The starting design was a 65-residue minibinder that lay with its second and third helices against leucyl/phenylalanyl-tRNA--protein transferase from Yersinia pseudotuberculosis serotype O:3. All structures and binding effects described here were computed, and none was measured experimentally.

Target sequence: MRVTQLSSQSFIFPSPELALREPNGLLALGGDLTAPRLLAAYQRGIFPWFNPGEMILWWSPDPRAVLFPEDLHISRSMRRFIRHCPYRFTLNHAFADVISACATERDEGTWIGRDVQQAYCQLHALGHAHSLEVWLENELVGGLYGVAVGAVFCGESMFSRADNASKSALMVFCHHFTQHGGELIDCQVLNAHTASLGAVEIPRNFFLQQLSQLQFSPLPAECWLPQSLNFSSAMQ

Starting design: EKKIEEMNKEEKIEAIQKLIDKTFKKEEEREMRYRDLGVILRKSKSTEDLDELYKMFERKKKEKQ

Modelled complex:
């Protein structure tokens, strides 16, 4: 069984159907982390994940973990928390700081090396990658970042340095995203944290069908402008 | 045994529910799998999506063995 080695002369990926079962979702190796390559990958339901300094690996796992924003689970204790929430929220104010903070996570952040950070900061500069920041006073205490392809947000990573910071980030993000026509959050692989927040596993083919349509549903430009965000009054 | 593709919608749903109940012993695991089913039932445009979900759960069953 062979994994495709990507050509330096095109951004074409093999069909996700060719991804291995073991390890789950390995599709291709090599290529680069240029913005055109990354965008081509995300538009096809493919993402990079590899150890720093090693060959780039490209994945499309089956099943795929997703969060439909309307299915976000908000506990009673979290609802009480948001009424007296001490945090401020911003969008696209500190992308580099958010991805850097995510990179310090021992188990999930180890793949986010210098080259990955530089590549995704370039995607951000081009308007394709976005961050949400959680502030306690003037200190960054949580956040998330990801890549938008139309009405799909491919969530890359999040971090939390204070109680409920990443949960708050996701709640504020989901409201903002859906207000502007966002419909689907790609979580790649399910973990206990995202499952507790309402993420589910769906067949990869079903995810790819959703992606193939939703990536052509553009959000208004104001969705991604740097701005302050708040919890909606309905959440309170 | 009748293949999942040969069943009508109601038969497919019942087959999926039986597979979940048979395969996942812990209640919290079953609840997660029922949430997966609920999402497909809400978002699907075709009964073929139920076939894919059934196959997904069959693969999970084999991985437990």
């Amino acid at each position: 069984m062979r994994v495709t080695q990507l050509s330096s002369q095109s951004f074409i990926f093999p069909s996700p159907e060719l991804a291995l079962r073991e390890p789950n979702g390995l599709l291709a190796l090599g290529g680069d982390l240029t913005a055109p390559r990354l965008l081509a990958a995300y538009q096809r339901g493919i993402f990079p994940w590899f150890n720093p300094g090693e060959m780039i690996l490209w994945w499309s796992p089956d099943p795929r973990a997703v969060l439909f924003p309307e299915d976000l689970h908000i506990s009673r204790s979290m609802r009480r928390f948001i009424r007296h929430c001490p945090y401020r929220f911003t969008l696209n104010h500190a992308f580099a700081d958010v991805i850097s903070a995510c990179a310090t996570e021992r188990d999930e952040g180890t793949w986010i090396g210098r080259d990955v950070q530089q590549a995704y900061c370039q995607l951000h500069a081009l308007g394709h990658a976005h961050s949400l920041e959680v502030w306690l006073e003037n200190e960054l205490v949580g956040g998330l970042y990801g890549v938008a392809v139309g009405a799909v947000f491919c969530g890359e990573s999040m971090f939390s340095r204070a109680d409920n910071a990443s949960k708050s980030a996701l709640m504020v993000f989901c409201h903002h995203f859906t207000q502007h026509g966002g419909e689907l959050i790609d979580c790649q692989v399910l973990n206990a944290h995202t499952a507790s927040l309402g993420a589910v596993e769906i067949p990869r083919n079903f995810f790819l069908q959703q992606l193939s349509q939703l990536q052509f549903s553009p959000l208004p430009a104001e969705c991604w402008l740097p701005q302050s965000l708040n919890f909606s009054s309905a959440m309170q | 045994e009748k293949k999942i593709e040969e069943m009508n919608k109601e038969e497919k749903i019942e087959a999926i529910q039986k597979l979940i109940d048979k395969t996942f012993k812990k209640e919290e695991e079953r609840e997660m799998r029922y949430r997966d089913l609920g999402v497909i039932l809400r978002k699907s445009k075709s009964t073929e999506d139920l076939d894919e979900l059934y196959k997904m759960f069959e693969r999970k069953k084999k991985e437990k063995q």

Binder residues V39, I40, L53 and M56 covered a largely nonpolar target surface that included P63, F68, V200, I202, P203 and F206. Around them, binder R42, K43 and R59 formed salt bridges with target D71, E70 and D62, respectively. Target E201 paired with binder R33 and K60, while its backbone was hydrogen-bonded to binder D36. Each variant was made from the best design up to that point, termed the parent.

## Variant 1: D36Q

Against the target, the D36Q form was predicted to perform better than the parent. On helix 2, glutamine kept the hydrogen bond to the backbone of target E201 and removed a negative charge beside that residue, although binder R33 lost its salt bridge there. Either the longer reach or the neutrality of glutamine could have helped. D36Q was carried forward.

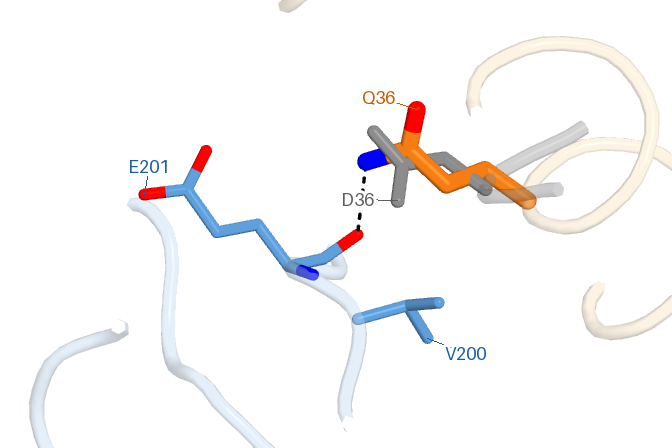
D36Q beside target V200 and E201, with the old side chain in gray, the new one in orange and target residues in blue. Only one of the repeated predictions is pictured each time, with dashes for its possible hydrogen bonds; the text goes by what most predictions agree on, which may be fewer bonds.

## Variant 2: I40M+K43Y+K60N

I40M+K43Y+K60N was of interest because it greatly impaired predicted binding. On helix 2, M40 added contacts with target I202 and P203, while Y43 replaced the salt bridge to target E70 with a hydrogen bond. On helix 3, N60 gave up the pairing with target E201. The extra packing apparently could not offset these losses, though no substitution was tested alone. The parent was retained.

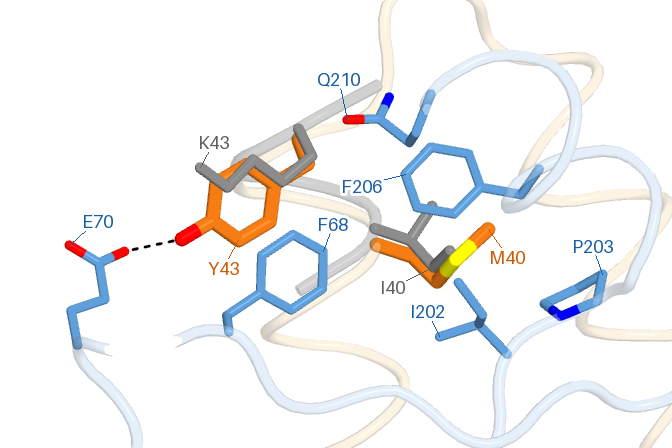
K43Y and I40M with target F68, E70, I202, P203, F206 and Q210.

## Variant 3: L41K+K43A+K60I

With L41K+K43A+K60I, the modelled hold on the target loosened. Binder position 41 made no lasting contact in either form. Binder A43 still touched target F68 and F206 but could not pair with E70, and binder I60 no longer engaged target E201. The lost charge pairs offered a plausible explanation, and the set was dropped.

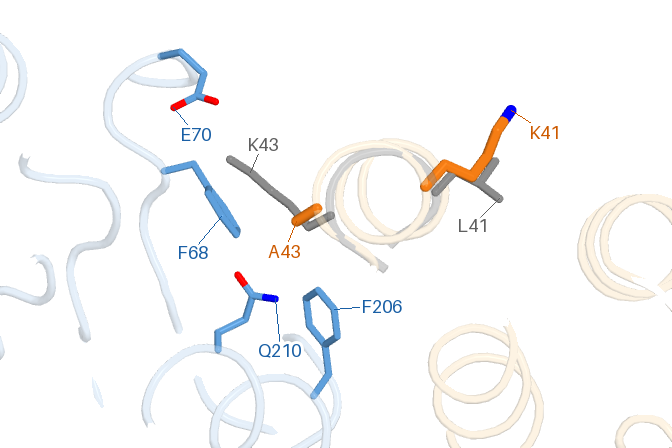
K43A and L41K with target F68, E70, F206 and Q210.

## Variant 4: M32Q+K43A+R59K

The M32Q+K43A+R59K form performed far worse than the parent in the predictions and was discarded. In the parent, M32 had grazed target V200, K43 had engaged target F68, E70 and F206, and R59 had paired with target D62. The variant could not be placed reliably on the target, so its contacts offered no explanation.

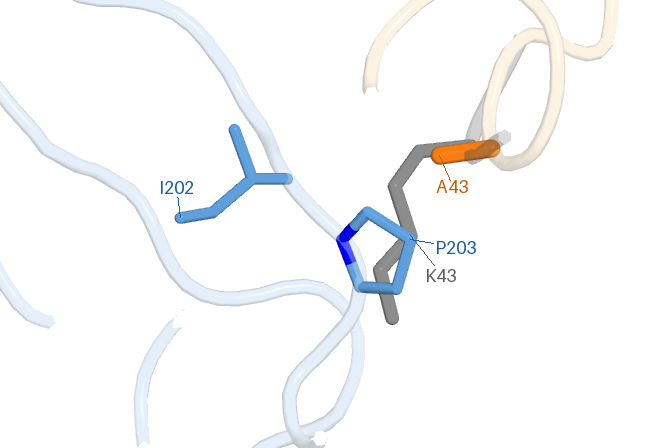
K43A with target I202 and P203, the parent binder being superimposed on the new pose.

## Variant 5: Q36E

Q36E merited attention because it improved predicted binding. Glutamate kept the hydrogen bond to the backbone of target E201 and added packing against target V200 and E201, despite restoring a like charge nearby. Since glutamine and glutamate both outperformed the shorter aspartate, reach probably mattered more than charge at this position. The E36 design became the parent.

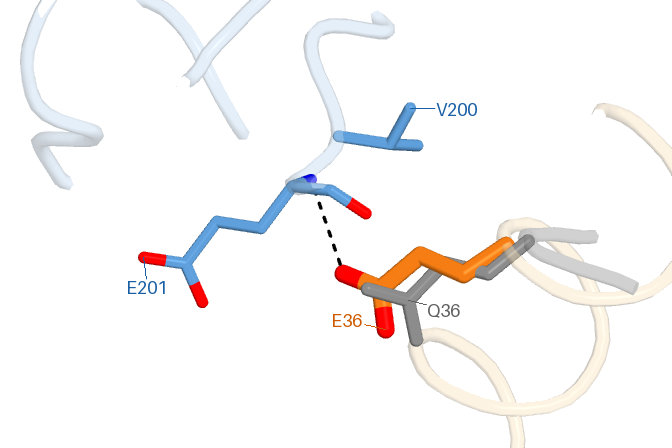
Q36E beside target V200 and E201.

## Variant 6: K26D+E31D+D49N

With K26D+E31D+D49N, the computed hold tightened slightly. Binder positions 26, in a loop, and 31, on helix 2, stayed out of steady contact. On helix 3, N49 remained against target F206 and gained a hydrogen bond to Q209, consistent with an amide's ability to donate as well as accept one. Binder R33 also regained target E201, binder R35 met target V200, and binder M32 moved from V200 to target L190. The small gain could not be assigned to one substitution, and all three were kept.

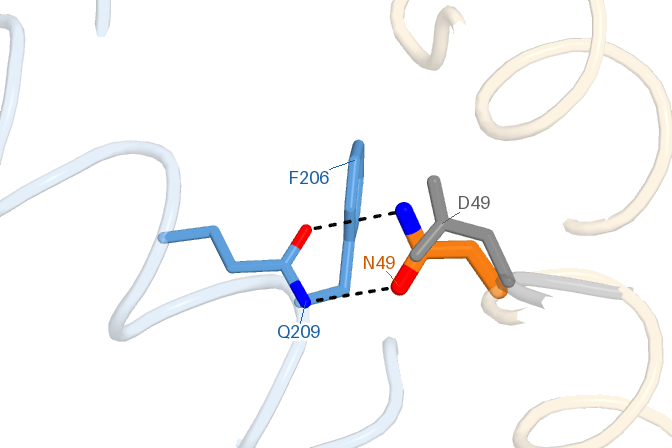
D49N beside target F206 and Q209.

## Variant 7: K55Y

The K55Y form was predicted to perform on a par with the parent. Neither lysine nor tyrosine at this helix 3 position touched the target consistently, so the aromatic ring presumably had little to contribute. The substitution was not adopted.

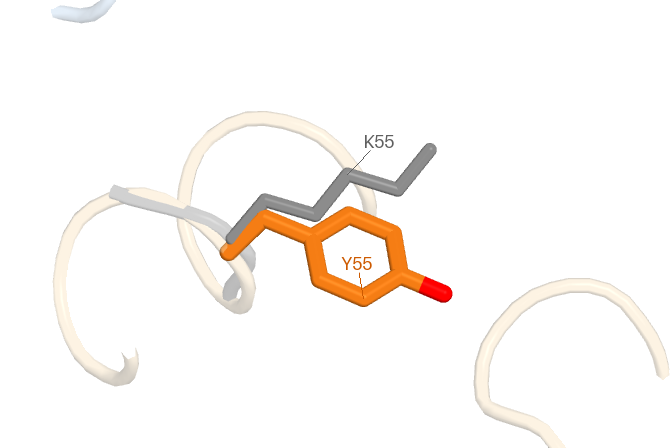
K55Y, with no target residue near enough to be drawn.

## Variant 8: D51S+K55Y+E58M

D51S+K55Y+E58M was of interest because it left predicted binding about the same. All three helix 3 positions lacked stable target contacts before and after. Elsewhere, binder R35 and E52 gained hydrogen bonds to the target's G198 backbone and N205, respectively, while binder R33 lost its salt bridge. These shifts may have cancelled out, and the parent was retained.

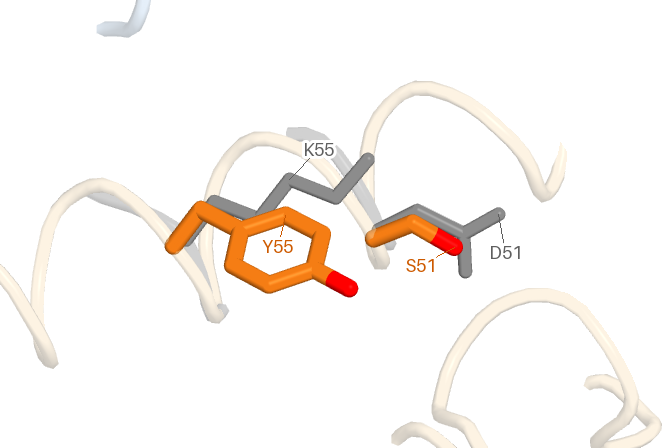
D51S and K55Y, with no target residue within drawing range.

## Variant 9: K43A+M56F+R59D

With K43A+M56F+R59D, the predicted hold loosened greatly. Binder M56, on helix 3, had nestled among target P63, E201, I202 and P203, where a rigid ring might fit less readily than flexible methionine. The other substitutions removed the partners of target E70 and D62. No dependable pose emerged to distinguish these possibilities, and the set was rejected.

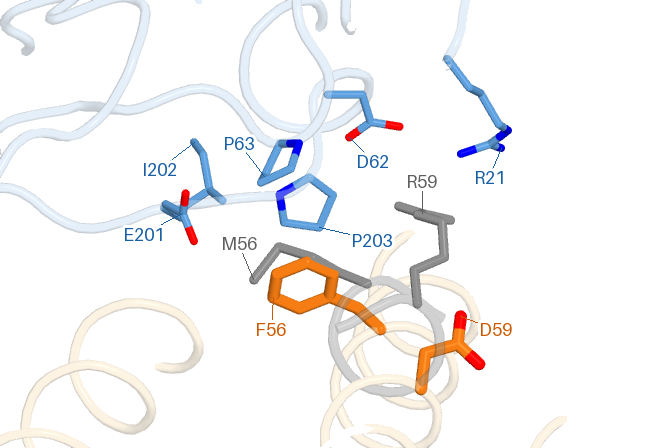
M56F and R59D with target R21, D62, P63, E201, I202 and P203.

## Variant 10: R59D

Against the target, the R59D form was computed to perform slightly worse than the parent. Arginine had paired with target D62 and rested against target R21 despite their like charges, whereas aspartate only brushed R21. Binder R33 and L53 also lost their contacts. Relief of repulsion may have softened these losses, but arginine was kept.

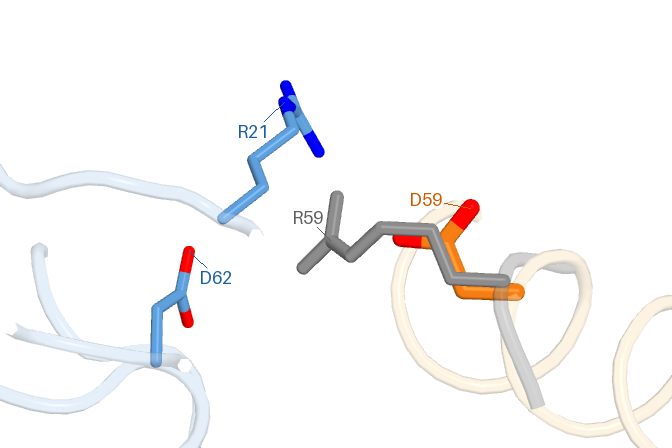
R59D beside target R21 and D62.

## Variant 11: E36M+L37K+K43A

E36M+L37K+K43A merited attention because it severely weakened modelled binding. Binder M36 still lay against target V200 but lost the hydrogen bond to the E201 backbone, suggesting that length without a polar tip was insufficient. Binder A43 kept only target F206. Position 37 had no regular target contact, although lysine there might have disturbed the binder's own packing. The effects could not be separated, and none of the substitutions was kept.

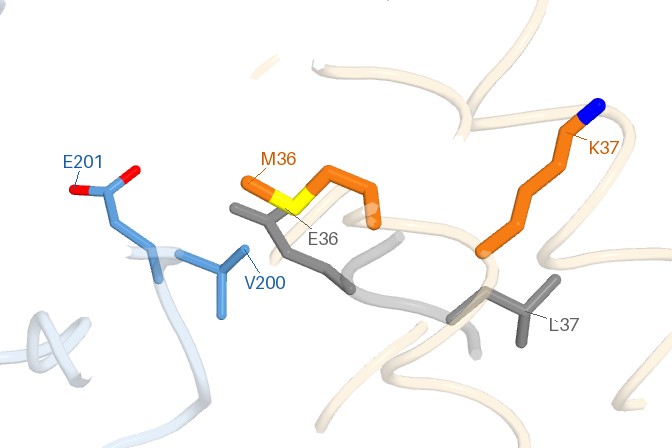
E36M and L37K with target V200 and E201.

## Variant 12: R33N

With R33N, the expected hold on the target loosened sharply. The short, neutral asparagine on helix 2 lost the salt bridge to target E201, and binder M32 and R35 withdrew from target L190 and V200. Arginine may therefore have helped seat this whole stretch of helix. The bridge alone did not explain the result, since it had lapsed in variants 1 and 8 without a net penalty. R33 was retained.

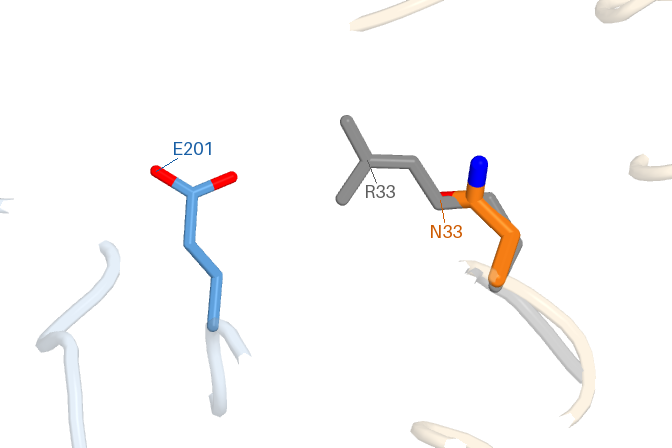
R33N beside target E201.

## Variant 13: K43A+E52S+R59D

The K43A+E52S+R59D form performed about as well as the parent in the predictions. Binder A43 lost target F68 and E70. On helix 3, however, S52 stayed against target P203 and gained a hydrogen bond to N205, while binder D59 formed a salt bridge with target R21 in place of D62. These contacts may have compensated, and K43 was evidently not indispensable. The parent was unchanged.

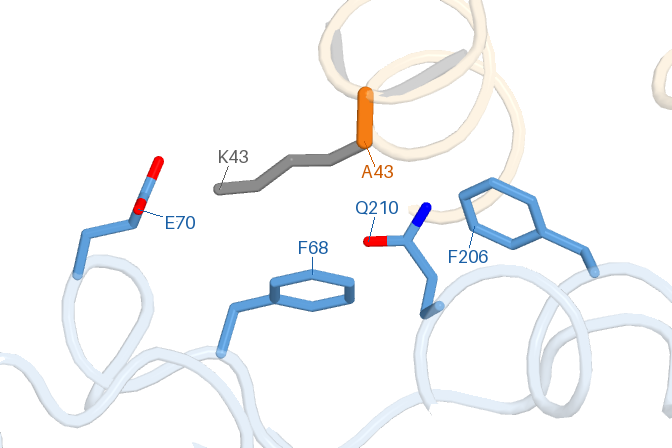
K43A with target F68, E70, F206 and Q210.

## Variant 14: Q17K+D51S+E58M

Q17K+D51S+E58M was of interest because it improved computed binding. Neither position 17, on helix 1, nor positions 51 and 58, on helix 3, touched the target steadily in either form, so contacts did not explain the gain. The set made the binder more positive, which might suit this acidic site. D51S and E58M had given no gain alongside K55Y, but Q17K was never tested alone. All three were carried forward.

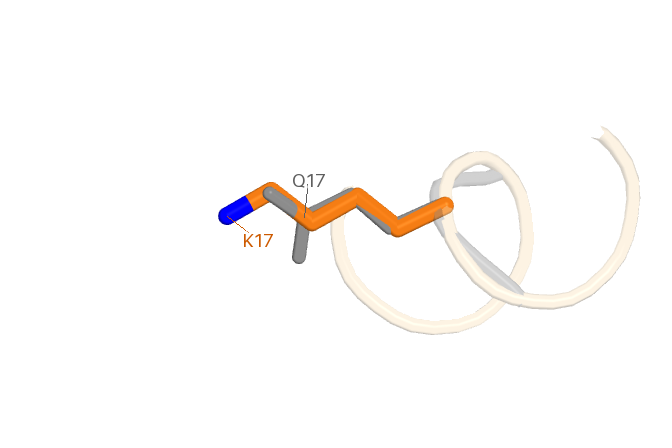
Q17K, with no target residue close enough to be shown.

## Variant 15: E36H+K43M+E52K

With E36H+K43M+E52K, the modelled hold became far looser. In the parent, E36 had bonded to the backbone of target E201, K43 had paired with target E70, and E52 had rested on target P203. The variant's placement was too uncertain to show which change mattered, and it was discarded.

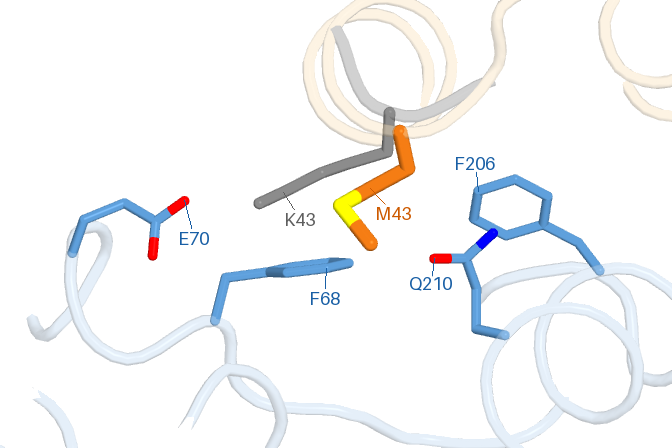
K43M with target F68, E70, F206 and Q210.

## The resulting design

Variant 14 was the best design overall, with a confidently modelled interface and far better predicted binding than the starting design. Relative to the start, it carried Q17K+K26D+E31D+D36E+D49N+D51S+E58M.

Final design: EKKIEEMNKEEKIEAIKKLIDKTFKDEEERDMRYRELGVILRKSKSTENLSELYKMFMRKKKEKQ

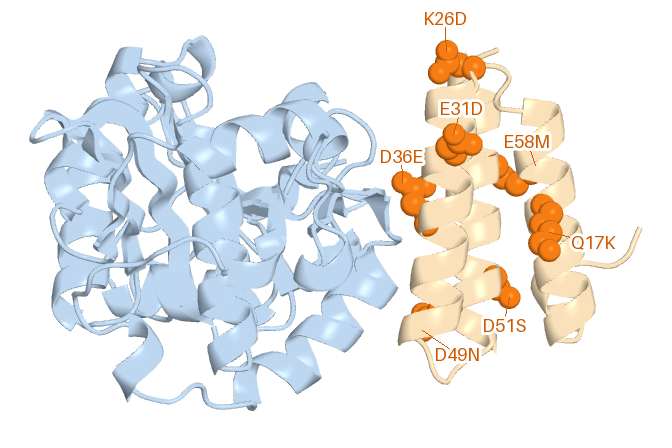
The final complex, with the target in pale blue, the binder in pale orange and side chains that differ from the start as orange spheres.

The predictions favored a binder that surrounded target E201, with arginine at position 33, lysine at 60 and a long polar side chain at 36, preferably glutamate, to reach the target backbone. Nonpolar binder residues V39, I40, L53 and M56 covered target F68, F206 and the surface around P203, although their individual contributions were not isolated. At the rim, the favored design paired R42, K43 and R59 with target carboxylates and offered the amide of N49 to target Q209.

The clearest change to avoid was replacing binder R33 with a short, neutral residue. The predictions also disfavored combinations that removed K60, placed methionine or histidine at 36, or put phenylalanine at 56. Loss of K43 was tolerated only in a variant that gained new polar contacts on helix 3 at both positions 52 and 59. Away from the interface, substitutions could still accompany gains in predicted binding, even when contacts gave no reason for them.